# Reshaping a helical minibinder against a cyanobacterial peptidase A2 domain protein

The surface that the binder covered ran across short helices, a strand and connecting loops, with leucines lying among charged and polar side chains. It belonged to the target, a peptidase A2 domain-containing protein from Cyanophyceae. All structures and binding effects described here were computed, and none was measured.

Target sequence: MGEVRVTVKLINATDEKLINRGLLNPNLLRVYETQALVDTGATHAVIPMNIVQLLGLKISGQQIAEFADSRQEVVGLTSSVIIQIEGLDTIQTALVTGSEVLIGQTVLEDLNLLVDCRGERLTLNSKTS

Starting minibinder, 63 residues: DEEKERIEAKLLAILDILNDEIDFVKEAIENGSGEDNEKNNEIASILIDLQFATFKAYEALSQ

The binder met this surface with two helices. Each trial altered the template, meaning the best design up to that point, and was compared with it.

## Trial 1: p.Lys26Tyr

With p.Lys26Tyr, in the first helix, predicted binding went up. The lysine had formed a salt bridge with target Asp15 and rested on Leu18, but its positive charge lay near target Arg30. The tyrosine hydrogen-bonded to Asp15 and packed against Asp15, Leu18, Leu24 and Arg30. A neutral ring probably covered this patch better while easing the repulsion. The variant became the template.

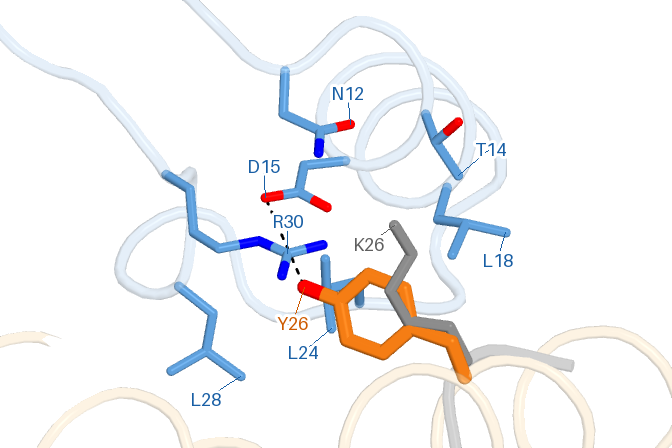
The p.Lys26Tyr site, with the old side chain in gray, the new one in orange and target residues, including Asp15, Leu18, Leu24 and Arg30, in blue. Dashes in these pictures mark polar contacts in a single prediction; the text follows the consensus of the predictions, so the two can differ.

## Trial 2: p.Ile29Val

Modelling p.Ile29Val suggested essentially unchanged binding. Both side chains at this first-helix position packed against target Leu23, so one carbon fewer seemed tolerable, although binder Ser45 lost contact with target Leu28. The template kept its isoleucine.

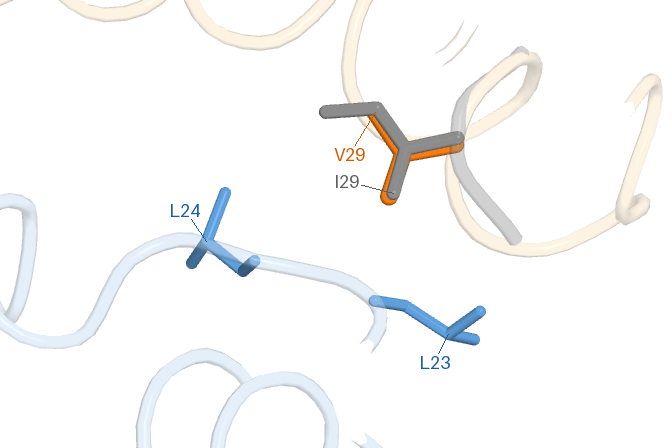
The p.Ile29Val site beside target Leu23 and Leu24.

## Trial 3: p.Glu30Met and p.Glu59Gln

Together, p.Glu30Met and p.Glu59Gln seemed to hurt predicted binding severely. In the first helix, Glu30 had lain against target Leu18 and formed a salt bridge with Arg21. In the second, Glu59 had hydrogen-bonded to target Tyr32. The variant could not be placed reliably on the target, so its contacts were unknown. Removing two negative charges may have mattered, but neither substitution could be blamed individually, and both were dropped.

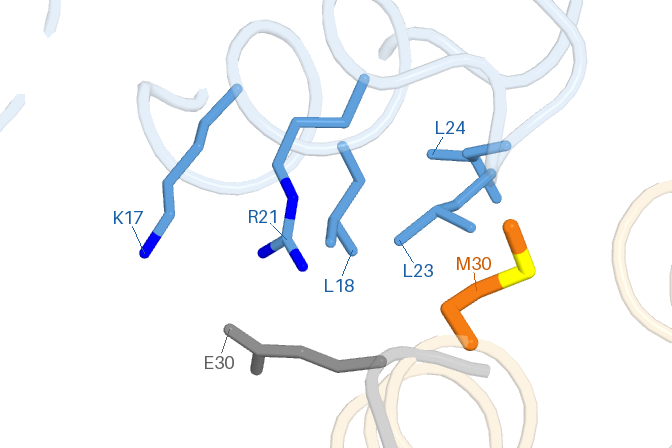
The p.Glu30Met site near target Leu18 and Arg21, with the variant laid onto the template's pose.

## Trial 4: p.Glu8Gln

Once p.Glu8Gln was made, the modelled interaction was strengthened. Neither the acid nor the amide at this position early in the first helix made a lasting contact with the target, so the contacts did not explain the gain. Gln8 was carried forward.

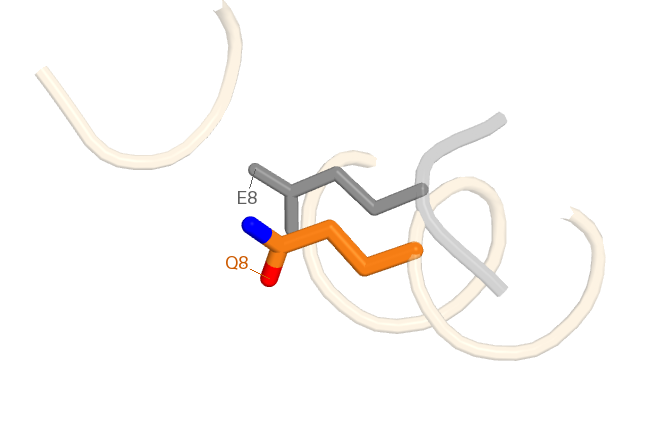
The p.Glu8Gln site, with no target residue close enough to be drawn.

## Trial 5: p.Tyr26Arg and p.Glu59Arg

The pair p.Tyr26Arg and p.Glu59Arg greatly weakened predicted binding. In the template, Tyr26 had hydrogen-bonded to target Asp15 and covered Leu18 and Leu24, while Glu59 had bonded to target Tyr32. No trustworthy binding arrangement emerged for the variant. Returning a positive charge to the neighbourhood of target Arg30 could have been costly, as could reversing the charge at position 59, but the effects were inseparable. Neither was kept.

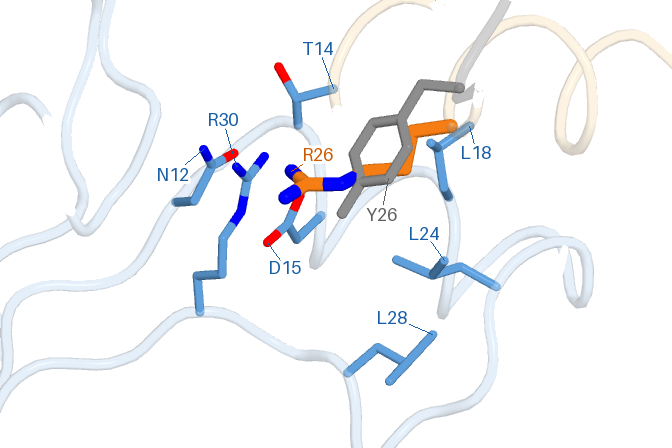
The p.Tyr26Arg site near target Asp15, Leu18 and Arg30, with the variant superimposed on the template's pose.

## Trial 6: p.Tyr26Ile

Following p.Tyr26Ile, computed binding was sharply reduced. Isoleucine kept the contact with target Leu24 but lost those with Asp15 and Leu18, and a new contact between binder Asn41 and target Leu28 did not compensate. Hydrophobicity alone was apparently insufficient, perhaps because a short, branched side chain could not span the patch. Tyr26 stayed.

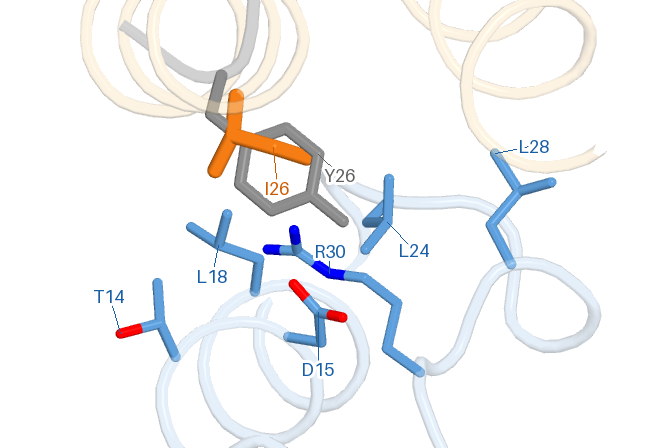
The p.Tyr26Ile site with target Asp15, Leu18 and Leu24.

## Trial 7: p.Gln51Arg

With p.Gln51Arg, in the second helix, predicted binding fell steeply. The glutamine had hydrogen-bonded to the backbone of target Gln53 and packed against Leu54. The variant's position on the target was too uncertain to assign contacts, though a longer, positive side chain may have been unwelcome near target Arg30. The template was retained.

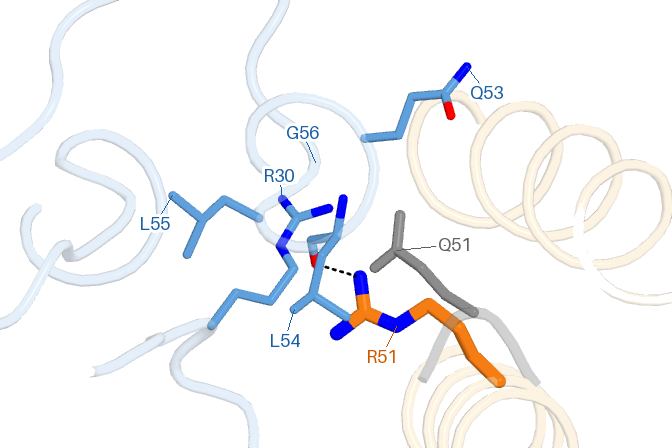
The p.Gln51Arg site with target Arg30, Gln53 and Leu54.

## Trial 8: p.Asn37Leu

Modelling p.Asn37Leu pointed to better binding. The asparagine, near the start of the second helix, had only grazed target Leu23, whereas leucine packed against it. Giving this loop leucine a nonpolar partner plausibly buried more hydrophobic surface. Leu37 joined the template.

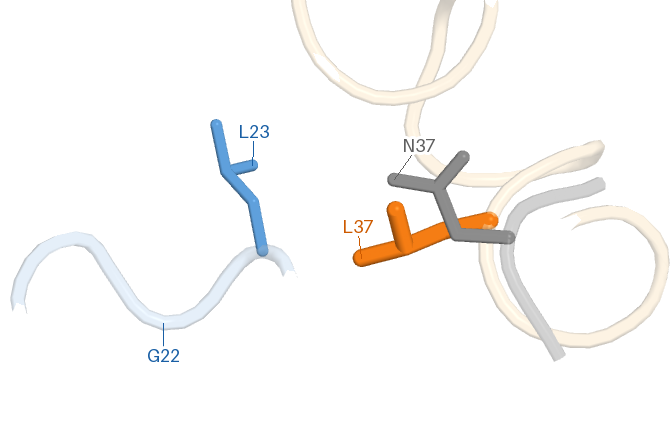
The p.Asn37Leu site next to target Gly22 and Leu23.

## Trial 9: p.Phe55Leu

The substitution p.Phe55Leu appeared to harm binding in the model. From the second helix, the phenylalanine had contacted target Tyr32, Asn50, Ile51 and Leu54, while leucine reached only Leu54. Binder Leu15, Gln51 and Tyr58 also lost contacts, with target Gln53, Arg30 and Asn50 respectively. The broad ring probably filled this site and steadied its surroundings, and it was kept.

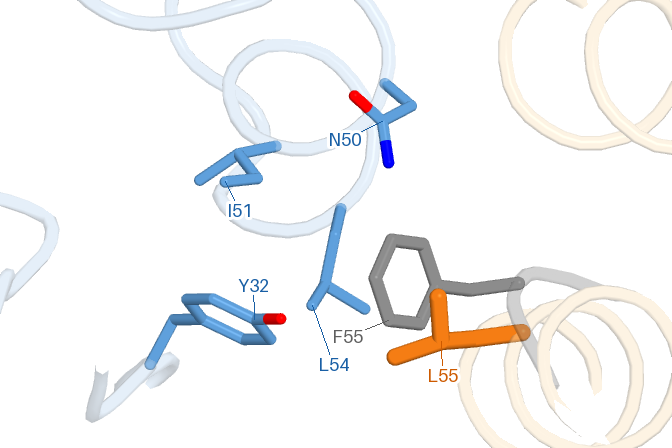
The p.Phe55Leu site among target Tyr32, Asn50, Ile51 and Leu54.

## Trial 10: p.Leu12Phe

After p.Leu12Phe, the predicted interaction was weakened. This first-helix leucine had touched target Asn50, and phenylalanine extended the contact to Met49 and Gln53. Elsewhere, binder Tyr26 gained packing against target Arg30, while Gln51 lost its hydrogen bond to that arginine. The extra contact brought no benefit, possibly because a bulky nonpolar ring suited the target's two amides poorly. The variant was set aside.

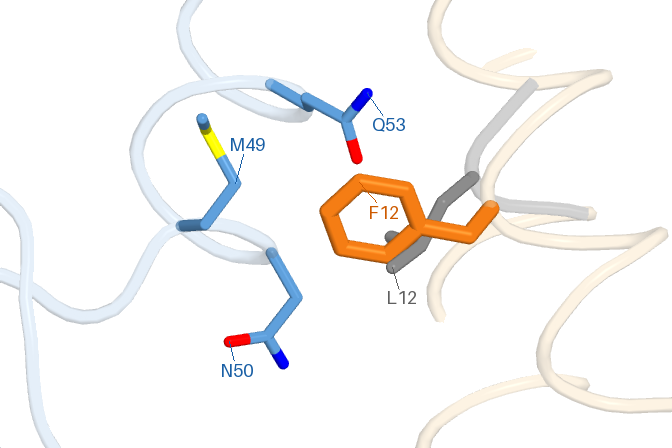
The p.Leu12Phe site facing target Met49, Asn50 and Gln53.

## Trial 11: p.Ala44Glu

The substitution p.Ala44Glu was predicted to weaken binding drastically. Alanine, in the second helix, had just brushed target Leu28. Glutamate formed a salt bridge with target Arg30, but binder Ile48 and Gln51 both lost their contacts with that residue. A larger polar side chain may have disturbed the fit more than the charge pair could repay. Ala44 remained.

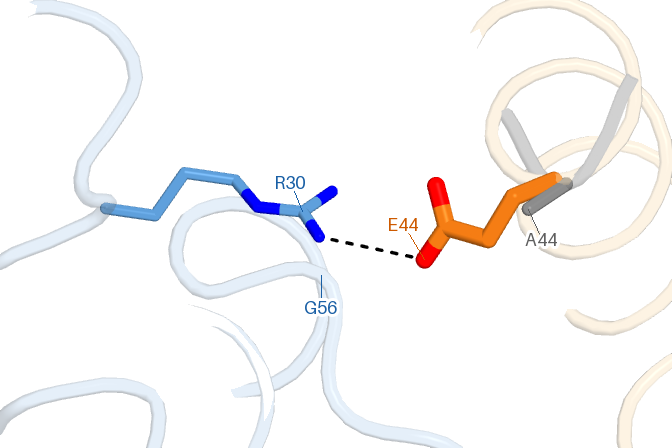
The p.Ala44Glu site with target Arg30 and Gly56, the old binder laid onto the new pose.

## Trial 12: p.Ala44Asn

Following p.Ala44Asn, modelled binding was greatly reduced. The alanine's light touch on target Leu28 gave way to no persistent contact, and the binder sat differently on the target. Since acid and neutral amide both fared badly, the position seemed to need something small or nonpolar. The template was unchanged.

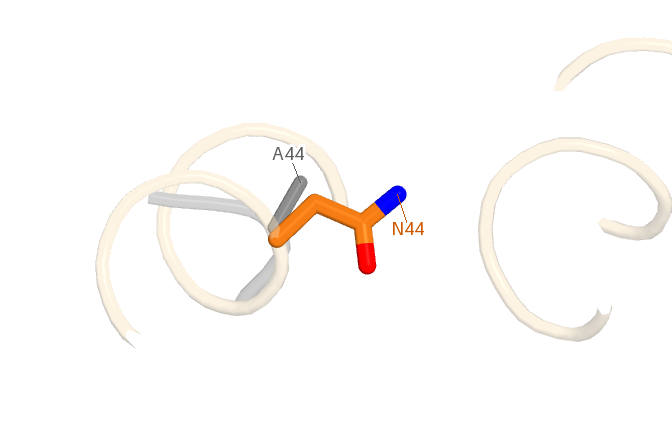
The p.Ala44Asn site, with the old binder laid onto the new pose and no target residue near enough to show.

## Trial 13: p.Tyr26His

With p.Tyr26His, predicted binding stayed about level. Histidine still packed against target Leu18 and Leu24 but lost the contacts with Asp15, including the hydrogen bond. Binder Gln51 also lost its bond to target Arg30. Set beside the isoleucine result, this suggested that a flat ring across both leucines mattered more than bonding to Asp15. The template kept tyrosine.

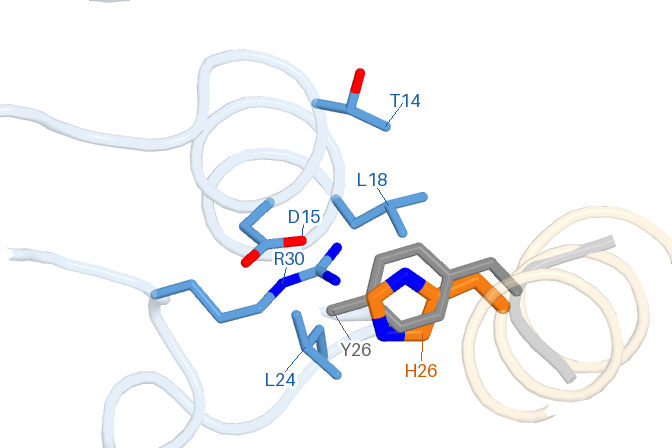
The p.Tyr26His site near target Asp15, Leu18 and Leu24.

## Trial 14: p.Leu12Ser

Calculations on p.Leu12Ser suggested stronger binding. Where leucine had leaned on target Asn50, serine hydrogen-bonded to Gln53 through both its side chain and its backbone. Binder Asp16 also bonded to Gln53, and Glu59 switched from target Tyr32 to Asn50. Binder Tyr26 gained packing against target Arg30, while Gln51 lost its bond there. A small polar residue probably left room for hydrogen bonds around the target's amides, consistent with the phenylalanine result. Ser12 was adopted.

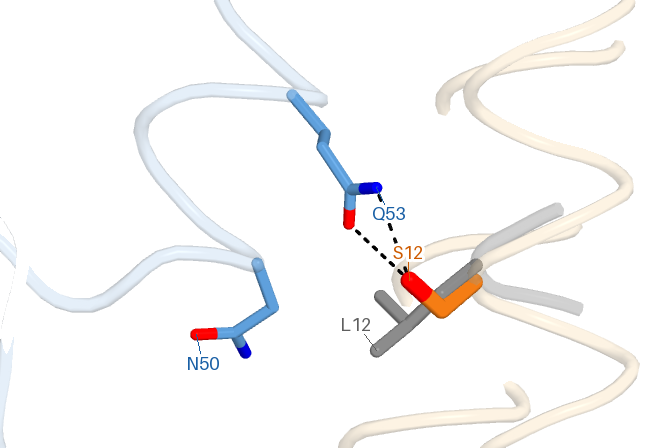
The p.Leu12Ser site beside target Asn50 and Gln53.

## Trial 15: p.Leu15Met and p.Phe52Arg

In combination, p.Leu15Met and p.Phe52Arg seemed to help predicted binding. In the first helix, methionine kept the leucine's contact with target Gln53 and added Leu54. In the second, Phe52 had packed against target Leu54, whereas arginine hydrogen-bonded to the backbone of target Asn27 and Leu29. Binder Gln51 lost its contacts with Gln53 and Leu54. The flexible methionine may have taken over covering Leu54 while arginine reached backbone carbonyls, but neither was tested alone. Both were carried forward.

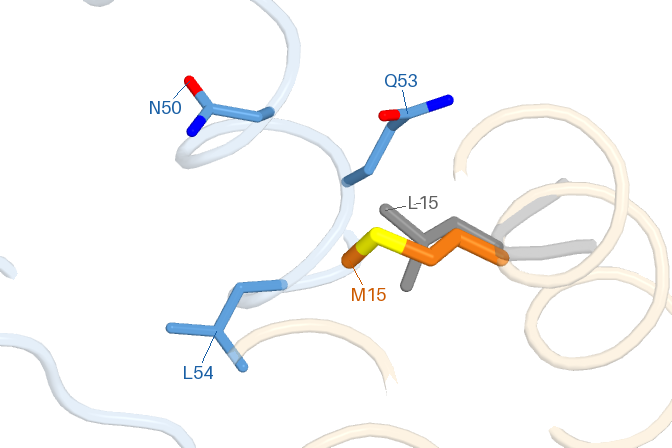
The p.Leu15Met site with target Asn50, Gln53 and Leu54.

## Trial 16: p.Tyr58Phe

Once p.Tyr58Phe was made, the computed interaction was largely preserved. Either ring packed against target Asn50 from late in the second helix, so the hydroxyl appeared to contribute little. The template kept Tyr58.

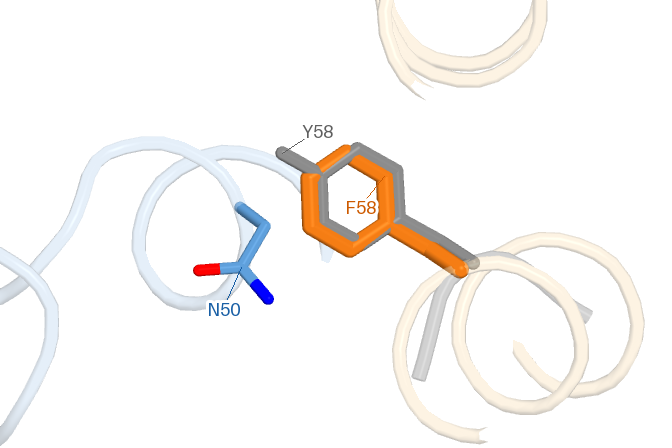
The p.Tyr58Phe site against target Asn50.

## What the predictions favored

The best design came from trial 15 and carried p.Glu8Gln, p.Leu12Ser, p.Leu15Met, p.Lys26Tyr, p.Asn37Leu and p.Phe52Arg. Its interface was modelled with confidence, and its predicted binding was far better than that of the starting design.

Final sequence: DEEKERIQAKLSAIMDILNDEIDFVYEAIENGSGEDLEKNNEIASILIDLQRATFKAYEALSQ

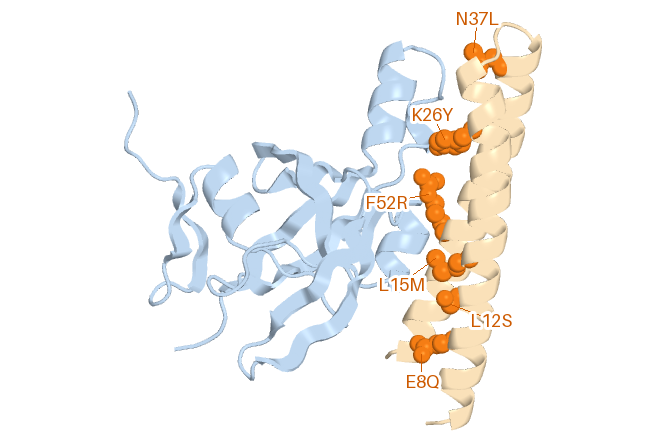
The final complex, with the target in pale blue, the binder in pale orange and side chains that differ from the start as orange spheres.

The predictions favored covering the target's leucines. That meant a ring at binder position 26, tyrosine or histidine, over Leu18 and Leu24, and aliphatic residues at 29 and 37 against Leu23. Binder Phe55 suited the site formed by target Tyr32, Asn50, Ile51 and Leu54, and either tyrosine or phenylalanine served at 58.

Around target Gln53, the models preferred a small hydrogen-bonding residue at binder position 12, accompanied by Asp16 and Asn19. Binder Asn41 and Arg52 bonded to the target's backbone, and Asp23 paired with target Lys58, though Arg52 was supported only together with Met15, and Asp23 and Asn41 were never varied.

The predictions argued against a bulky ring at binder position 12, isoleucine at 26, larger polar residues at 44, arginine at 51 and leucine at 55. Replacing Glu59 together with either Glu30 or Tyr26 also fared badly, so the models favored leaving those residues in place.